Nanobody mutations against a GGDEF domain protein

The target is a GGDEF domain-containing protein from Gammaproteobacteria, and the sequence used may be a single domain of it. The binding site combines helical surface with neighbouring strands and a short loop.

Target sequence: LFQFLERLLAEKAGKSPVAVLMLDLDRFKPINDQHGHPAGDAVLYAIAERLSACVSQDDTVARMGGDEFPLLLPSQGDREIALKRAIQVAELILGRLARPFPLEGREFFVTASIGVALS

Starting nanobody: QVQLQESGGGLVQAGGSLRLSCAASGSTSGIFRYGWYRQAPGKQRELVAVILLTTPTYADSVKGRFTISRDNAKNTVYLQMDSLRPEDTAVYYCNAKALGETLTKYWGQGTQVTVSS

Predicted complex (target, then binder):
Amino acid sequence: LFQFLERLLAEKAGKSPVAVLMLDLDRFKPINDQHGHPAGDAVLYAIAERLSACVSQDDTVARMGGDEFPLLLPSQGDREIALKRAIQVAELILGRLARPFPLEGREFFVTASIGVALS
Amino acid sequence: QVQLQESGGGLVQAGGSLRLSCAASGSTSGIFRYGWYRQAPGKQRELVAVILLTTPTYADSVKGRFTISRDNAKNTVYLQMDSLRPEDTAVYYCNAKALGETLTKYWGQGTQVTVSS
């Protein structure tokens, strides 16, 4: 688990700070259990689409396991700038995920927790 | 890696129809989203249509006139453009998003569509 994240950080960080957002989906397993894996996959891809809209092309959206998304936000500035942007992106993500996911005539609701760290 | 190749562009009269194709090759199994974008001279590239898995979504300016579809057996996405207008003139780009360990975006080289009055 941490080896995967360490590999991605090594590819991005160089000597500049990289902010890491660890997004963890709440209660995602019940979607698979209640509606099947194709529905869970559809929700997961819809989440990935929303995440990609919240970040820049220099950022990385990654996936670990079925319900965790690390996001890597490289910085051109110092640690204070990197942290400020990371918090802004995290707040944007939570706002975007709070809206329902309308998939195939149903609405799915997903909540998430985000941890923020600097490399 | 994924390569995208657009085809089907050309010159067409207003009111006419055109069908664009975008063939995907390479590591295509992780692609979950295709999109068509366009860029007219002097304007920003804008989204035209997206198909997320099997669900299409359209820009308001093309809704009812354009249809996006995909053929998974051929790894190809299509944009059927009907009732074309001169303002649809642009270079049309195919875009794909794939999710492996990371989310990766791919772009085609573009195909010119010119709608004459």

Every structure and binding effect here is a prediction from computer-built interfaces, with nothing measured. Numbering runs sequentially along each chain, without an antibody scheme. All mutations are in the nanobody, and each variant is made from and compared with the running best, initially the starting design.

What happens when p.Leu52His, p.Leu53Val and p.Leu103Ile are combined? In CDR2, Leu52 touches target Ala46, and Leu53 touches target Ala42 and Tyr45. In CDR3, Leu103 lies against target Ala48, Ser52 and Val61, forming a backbone hydrogen bond with the last. The combination is predicted to be strongly deleterious. No reliable pose emerges, and the blame cannot be assigned to any one mutation.

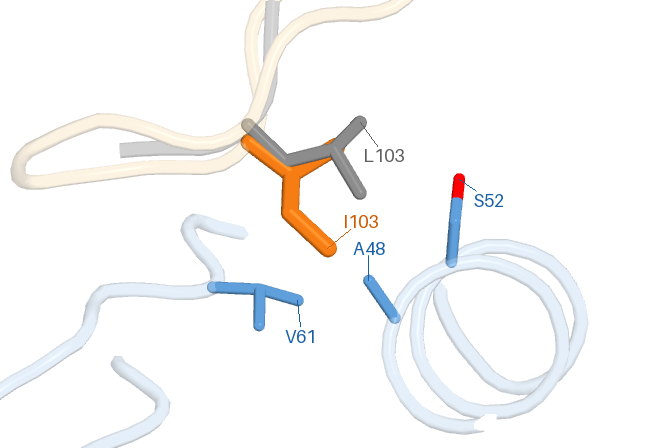
Close-up of p.Leu103Ile with target Ala48, Ser52 and Val61; in the close-ups, old side chains are gray, new ones orange and target residues blue. These views use one predicted model apiece and draw its polar contacts as dashes; a bond that most other predictions lack is treated as absent in the text.

How does p.Glu101Gly fare? This CDR3 glutamate rests on target Phe4, makes a salt bridge with target Arg7 and pairs its backbone with that of target Arg63. Glycine is predicted to be strongly deleterious, leaving the binding mode uncertain. It could still make the backbone bond, so the likely costs are the missing side chain and a floppier loop.

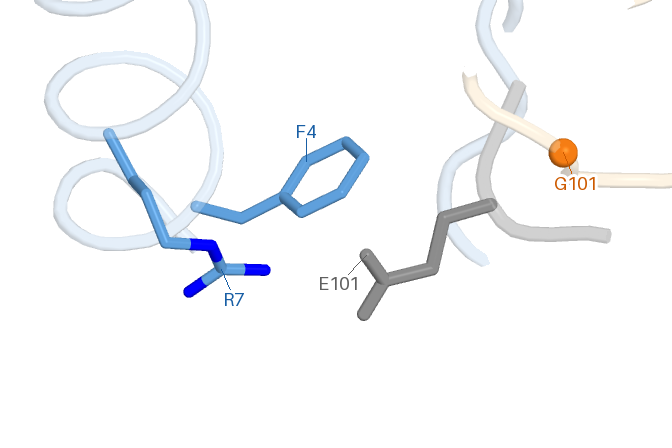
The p.Glu101Gly variant, overlaid on the earlier pose, with target Phe4 and Arg7.

What about p.Leu99Thr, in a CDR3 residue that contacts target Tyr45 and Arg63? This mutation is predicted to be deleterious, and the nanobody cannot be placed with confidence. Shorter and more polar, threonine probably fills the space between those residues less well.

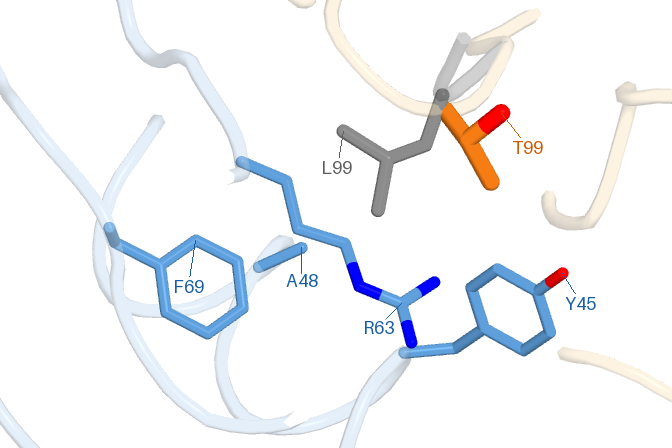
The p.Leu99Thr variant, overlaid on the earlier pose, with target Tyr45, Ala48, Arg63 and Phe69.

What follows from p.Phe32Leu, p.Thr54Arg and p.Leu103Tyr together? Phe32 in CDR1 contacts target Tyr45, Thr54 in CDR2 grazes target Glu104, and Leu103 sits by target Ala48, Ser52 and Val61. The set is predicted to be highly deleterious, with no dependable pose. Losing a ring at position 32 or crowding position 103 could each explain it.

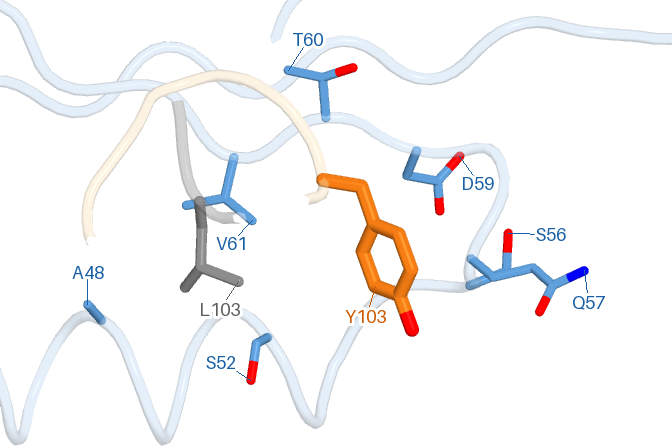
The p.Leu103Tyr mutation, overlaid on the earlier pose, near target Ala48, Ser52 and Val61.

How do p.Arg33Asn, p.Leu52Met and p.Leu99Tyr act in combination? Arg33 in CDR1 packs and forms a salt bridge with target Glu49, Leu52 meets target Ala46, and Leu99 meets target Tyr45 and Arg63. They are predicted to be strongly deleterious, and the pose is unresolved. Asparagine cannot form a salt bridge, though the other two mutations may also contribute.

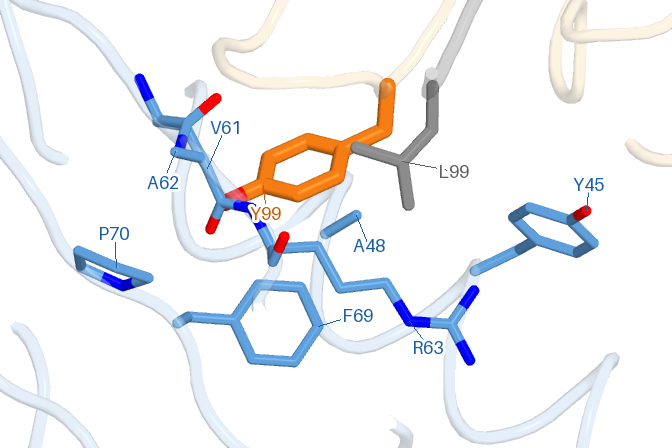
The p.Leu99Tyr mutation, overlaid on the earlier pose, near target Tyr45, Ala48 and Arg63.

What does p.Arg33Tyr do alone, replacing that same partner of target Glu49? It too is predicted to be strongly deleterious. There is no trustworthy pose to inspect, but an uncharged ring is probably a poor substitute for a flexible, positive side chain facing a carboxylate.

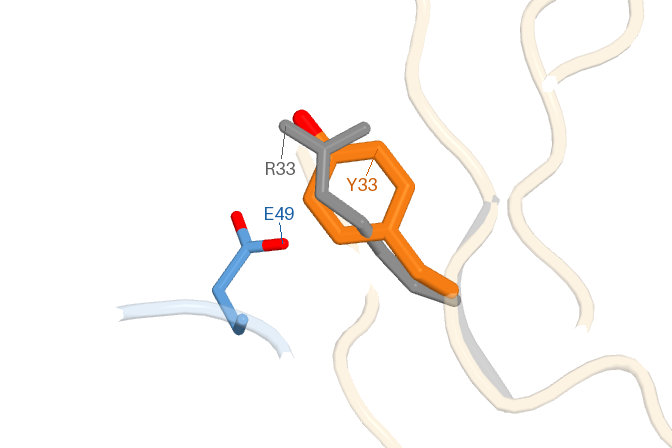
The p.Arg33Tyr variant, overlaid on the earlier pose, with target Glu49.

What is the effect of p.Leu99Gln, again at the contact with target Tyr45 and Arg63? Glutamine is predicted to be highly deleterious and yields no convincing complex. It is at least as long as leucine, so together with threonine it suggests that this spot needs nonpolar character as well as reach.

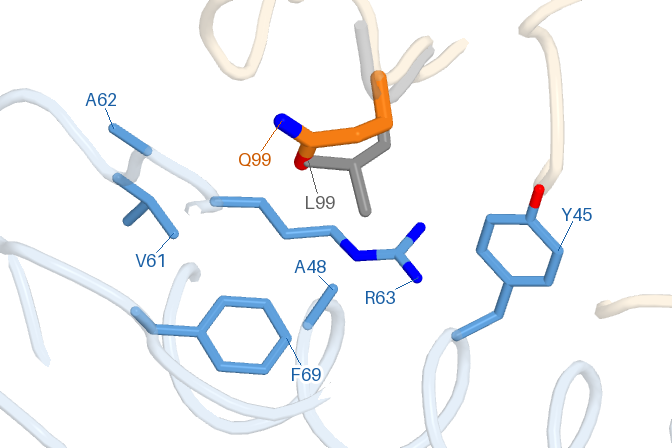
The p.Leu99Gln variant, overlaid on the earlier pose, with target Tyr45, Ala48 and Arg63.

How does the trio p.Arg33Lys, p.Leu53Arg and p.Thr54Ser compare? The old residues respectively pair with target Glu49, rest on target Ala42 and Tyr45, and graze target Glu104. The variant is predicted to be deleterious. Lys33 keeps the salt bridge without the packing, while Arg53 and Ser54 keep their predecessors' partners. Nanobody Leu52 loses target Ala46, and nanobody Lys97 trades its hydrogen bond to target Ser52 for packing against target Glu49. Nanobody Leu99 gains target Ala48. The contacts are too mixed to identify a cause.

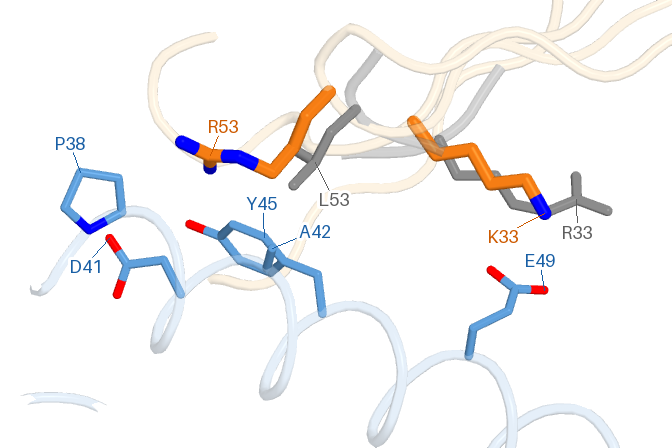
Close-up of p.Leu53Arg and p.Arg33Lys with target Ala42, Tyr45 and Glu49.

What comes of p.Leu52Val, p.Gly100Trp and p.Thr102Tyr? Leu52 touches target Ala46, while in CDR3 Gly100 brushes target Arg63 and Thr102 contacts target Leu8, Thr60 and Ala62. Together they are predicted to be strongly deleterious, without a reliable pose. Two large rings may overcrowd CDR3 against the target strand, although the valine cannot be excluded.

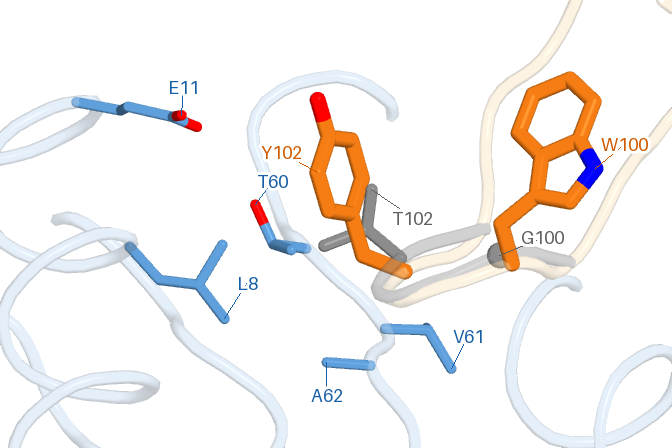
Close-up of p.Thr102Tyr and p.Gly100Trp with target Leu8, Thr60 and Ala62.

And p.Leu52Arg by itself, at the contact with target Ala46? This mutation is predicted to be highly deleterious, and the binding mode becomes uncertain. Although target Glu49 is nearby, a charged group probably suits the nonpolar surface around the alanine badly.

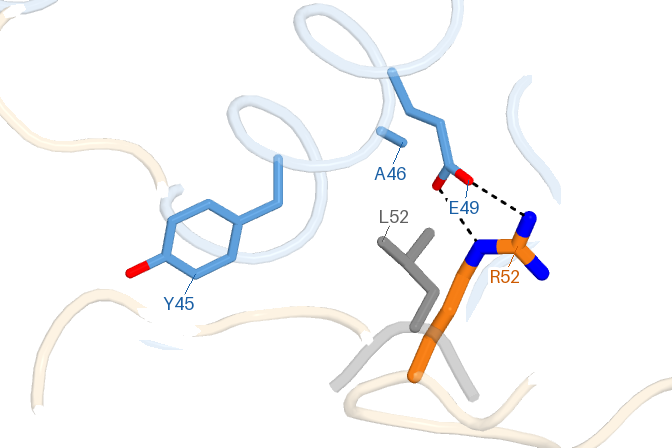
Close-up of p.Leu52Arg with target Tyr45, Ala46 and Glu49.

What does p.Lys105Arg do to a CDR3 residue that only skims target Ser52? It is predicted to be beneficial, and the variant becomes the running best. Arg105 forms a hydrogen bond with the backbone of target Ser52. Since the charge is unchanged, the gain probably comes from arginine's longer reach and broader tip.

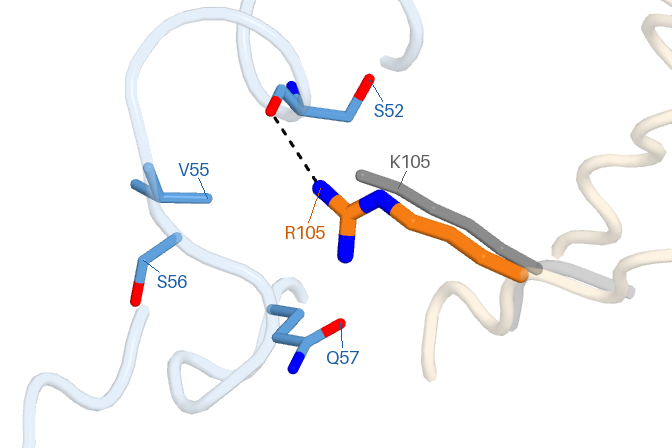
Close-up of p.Lys105Arg with target Ser52, Val55, Ser56 and Gln57.

How do p.Glu101Met, p.Leu103Phe and p.Arg105Asn fare? Glu101 engages target Phe4, Arg7 and Arg63, Leu103 engages target Ala48, Ser52 and Val61, and Arg105 bonds to target Ser52. The combination is predicted to be strongly deleterious, giving no settled pose. Three CDR3 contacts change at once, so their effects cannot be separated.

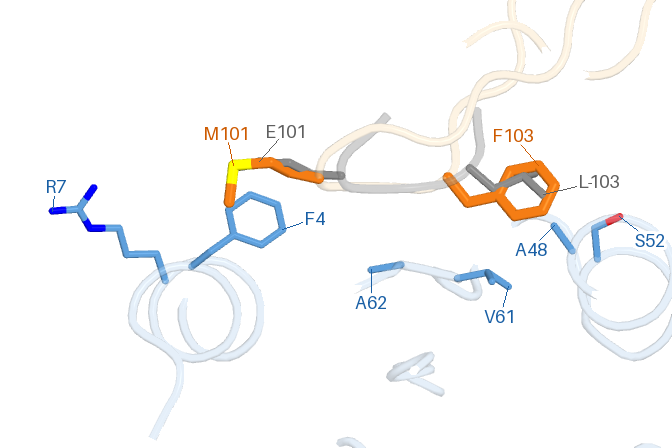
Close-up of p.Glu101Met and p.Leu103Phe with target Phe4, Arg7, Ala48, Ser52 and Val61.

What if p.Arg105Tyr alone replaces the residue bonded to the backbone of target Ser52? The exchange is predicted to be neutral, so Arg105 stays. Tyrosine packs against that serine instead, while nanobody Leu103 loses touch with target Ala48. A large side chain can apparently serve here through either kind of contact.

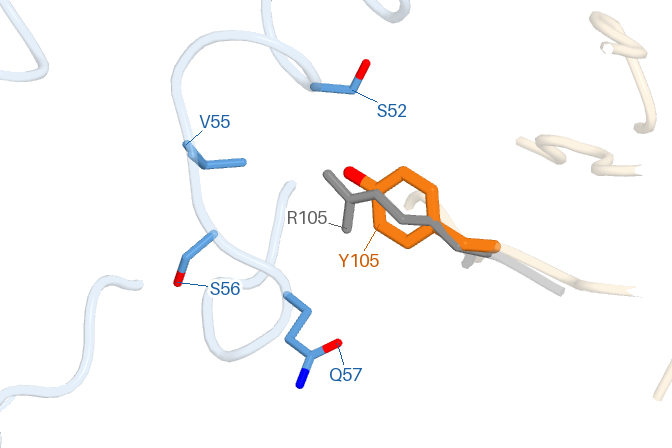
Close-up of p.Arg105Tyr with target Ser52, Val55, Ser56 and Gln57.

What happens with p.Leu52Phe, where the leucine touches only target Ala46? Phenylalanine is predicted to be beneficial and joins Arg105 in the running best. The ring contacts both Tyr45 and Ala46 of the target. Nanobody Leu99 gains target Ala48, while nanobody Arg33 stops packing on target Glu49 but keeps the salt bridge. A broad, uncharged ring likely covers this helix face better than leucine or arginine.

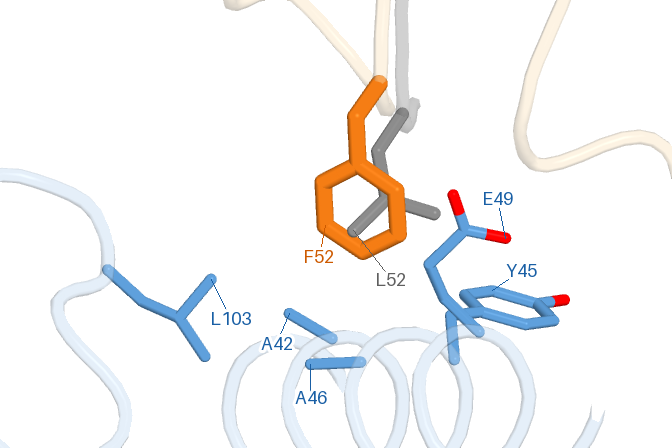
Close-up of p.Leu52Phe with target Tyr45, Ala46, Glu49 and Leu103.

What is the net effect of p.Glu101Leu, p.Thr102Ile and p.Arg105Lys? Glu101 contacts target Phe4, Arg7 and Arg63, Thr102 now rests on target Thr60 and Ala62, and Arg105 bonds to target Ser52. The set is predicted to be neutral and is not carried forward. Leu101 loses the salt bridge but retains the Phe4 contact and backbone bond. Ile102 keeps only target Thr60, and Lys105 merely skims the serine. Gains and losses may cancel, but the salt bridge appears dispensable in this setting.

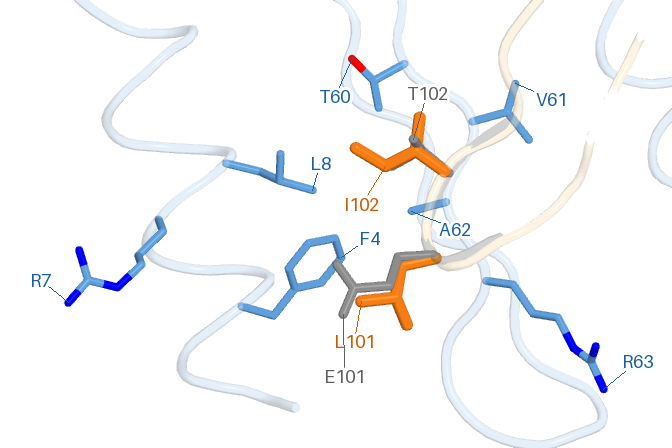
Close-up of p.Thr102Ile and p.Glu101Leu with target Phe4, Arg7, Thr60 and Ala62.

How do the CDR3 mutations p.Lys97Tyr, p.Thr102Val and p.Thr104Ile compare? Lys97 makes a salt bridge with target Glu49 and a hydrogen bond with target Ser52. Thr102 contacts target Thr60 and Ala62, and Thr104 has no lasting partner. The variant is predicted to be beneficial, and all three mutations enter the running best. Tyr97 only brushes the lysine's partners, Val102 keeps both contacts, and Ile104 makes no steady one. Packing against target Glu49 passes from nanobody Phe32 to Arg33. These contacts do not explain the gain. All three new residues suit extended strands and might steady CDR3, but none can be credited individually.

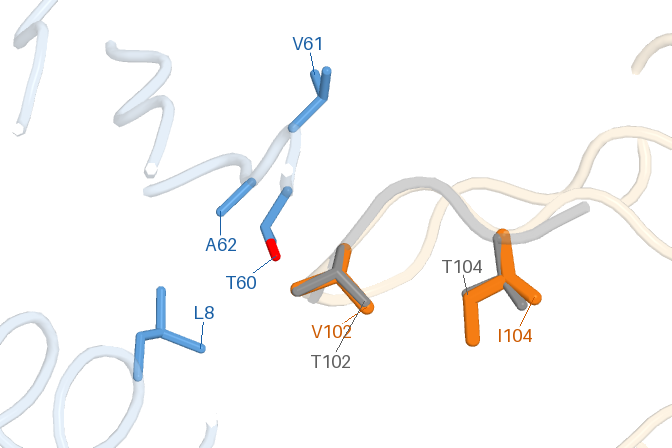
Close-up of p.Thr102Val and p.Thr104Ile with target Leu8, Thr60, Val61 and Ala62.

What does p.Leu103Gly do, given the leucine's packing with target Ala48, Ser52 and Val61 and its backbone bond to the valine? It is predicted to be strongly deleterious. Glycine only grazes target Thr60, Val61 and Ala62, the backbone bond disappears, and the pose shifts. Nanobody Leu53, Leu99 and Glu101 lose target Ala42, Ala48 and Phe4 respectively, and new contacts elsewhere do not compensate. The leucine probably anchors CDR3 between helix and strand.

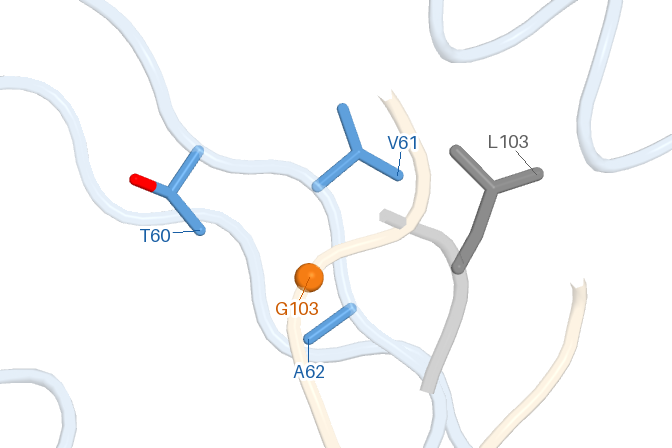
Close-up of p.Leu103Gly, with the earlier nanobody overlaid on the new pose, beside target Thr60, Val61 and Ala62.

What results from p.Phe32Leu, p.Leu99Arg and p.Leu103Phe? Phe32 touches target Tyr45, Leu99 touches target Tyr45, Ala48 and Arg63, and Leu103 touches target Ala48, Ser52 and Val61. This combination is predicted to be highly deleterious, with no credible pose. A positive charge beside target Arg63 and extra bulk at position 103 are plausible causes, but neither is isolated.

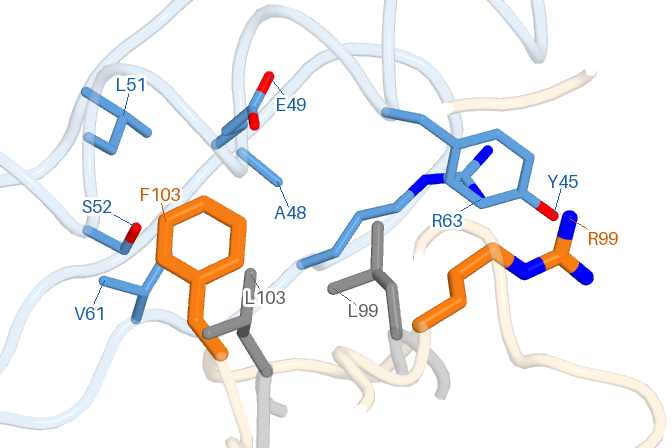
The p.Leu103Phe and p.Leu99Arg mutations, overlaid on the earlier pose, with target Tyr45, Ala48, Ser52, Val61 and Arg63.

The best design overall carries p.Leu52Phe, p.Lys97Tyr, p.Thr102Val, p.Thr104Ile and p.Lys105Arg. It is predicted to bind far better than the starting nanobody, with a confidently modelled interface.

Final nanobody: QVQLQESGGGLVQAGGSLRLSCAASGSTSGIFRYGWYRQAPGKQRELVAVIFLTTPTYADSVKGRFTISRDNAKNTVYLQMDSLRPEDTAVYYCNAYALGEVLIRYWGQGTQVTVSS

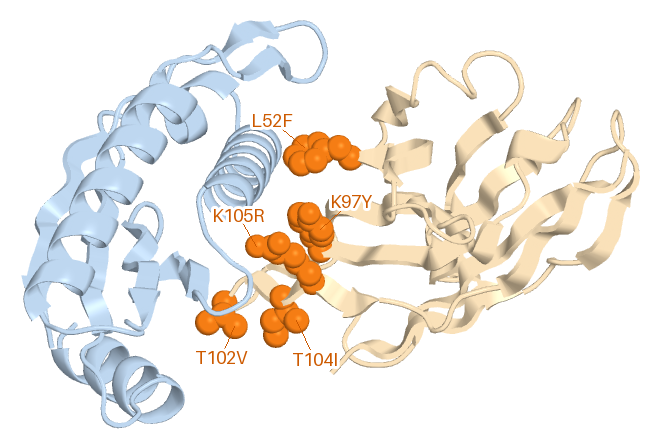
The whole final complex, with the target pale blue, the nanobody pale orange and side chains that differ from the start as orange spheres.

The predictions favor a CDR3 that pairs its backbone with target Val61 and Arg63 through positions 103 and 101, with leucines at 99 and 103 packed against the neighbouring helix. Position 101 suits a side chain that reaches target Phe4, and a compact valine at 102 fits against target Thr60 and Ala62. Nanobody Phe32, Phe52 and Leu53 cover the surface around target Tyr45, with Phe52 also reaching target Ala46, Glu49 and Leu103 in the final model. Arginine is favored at 33, opposite target Glu49, and arginine or tyrosine at 105, beside target Ser52. The predictions disfavor glycine at 101 or 103, polar residues at 99, arginine at 52 and tyrosine at 33. Aromatic rings at 103 also warrant caution, though they appear only alongside other mutations.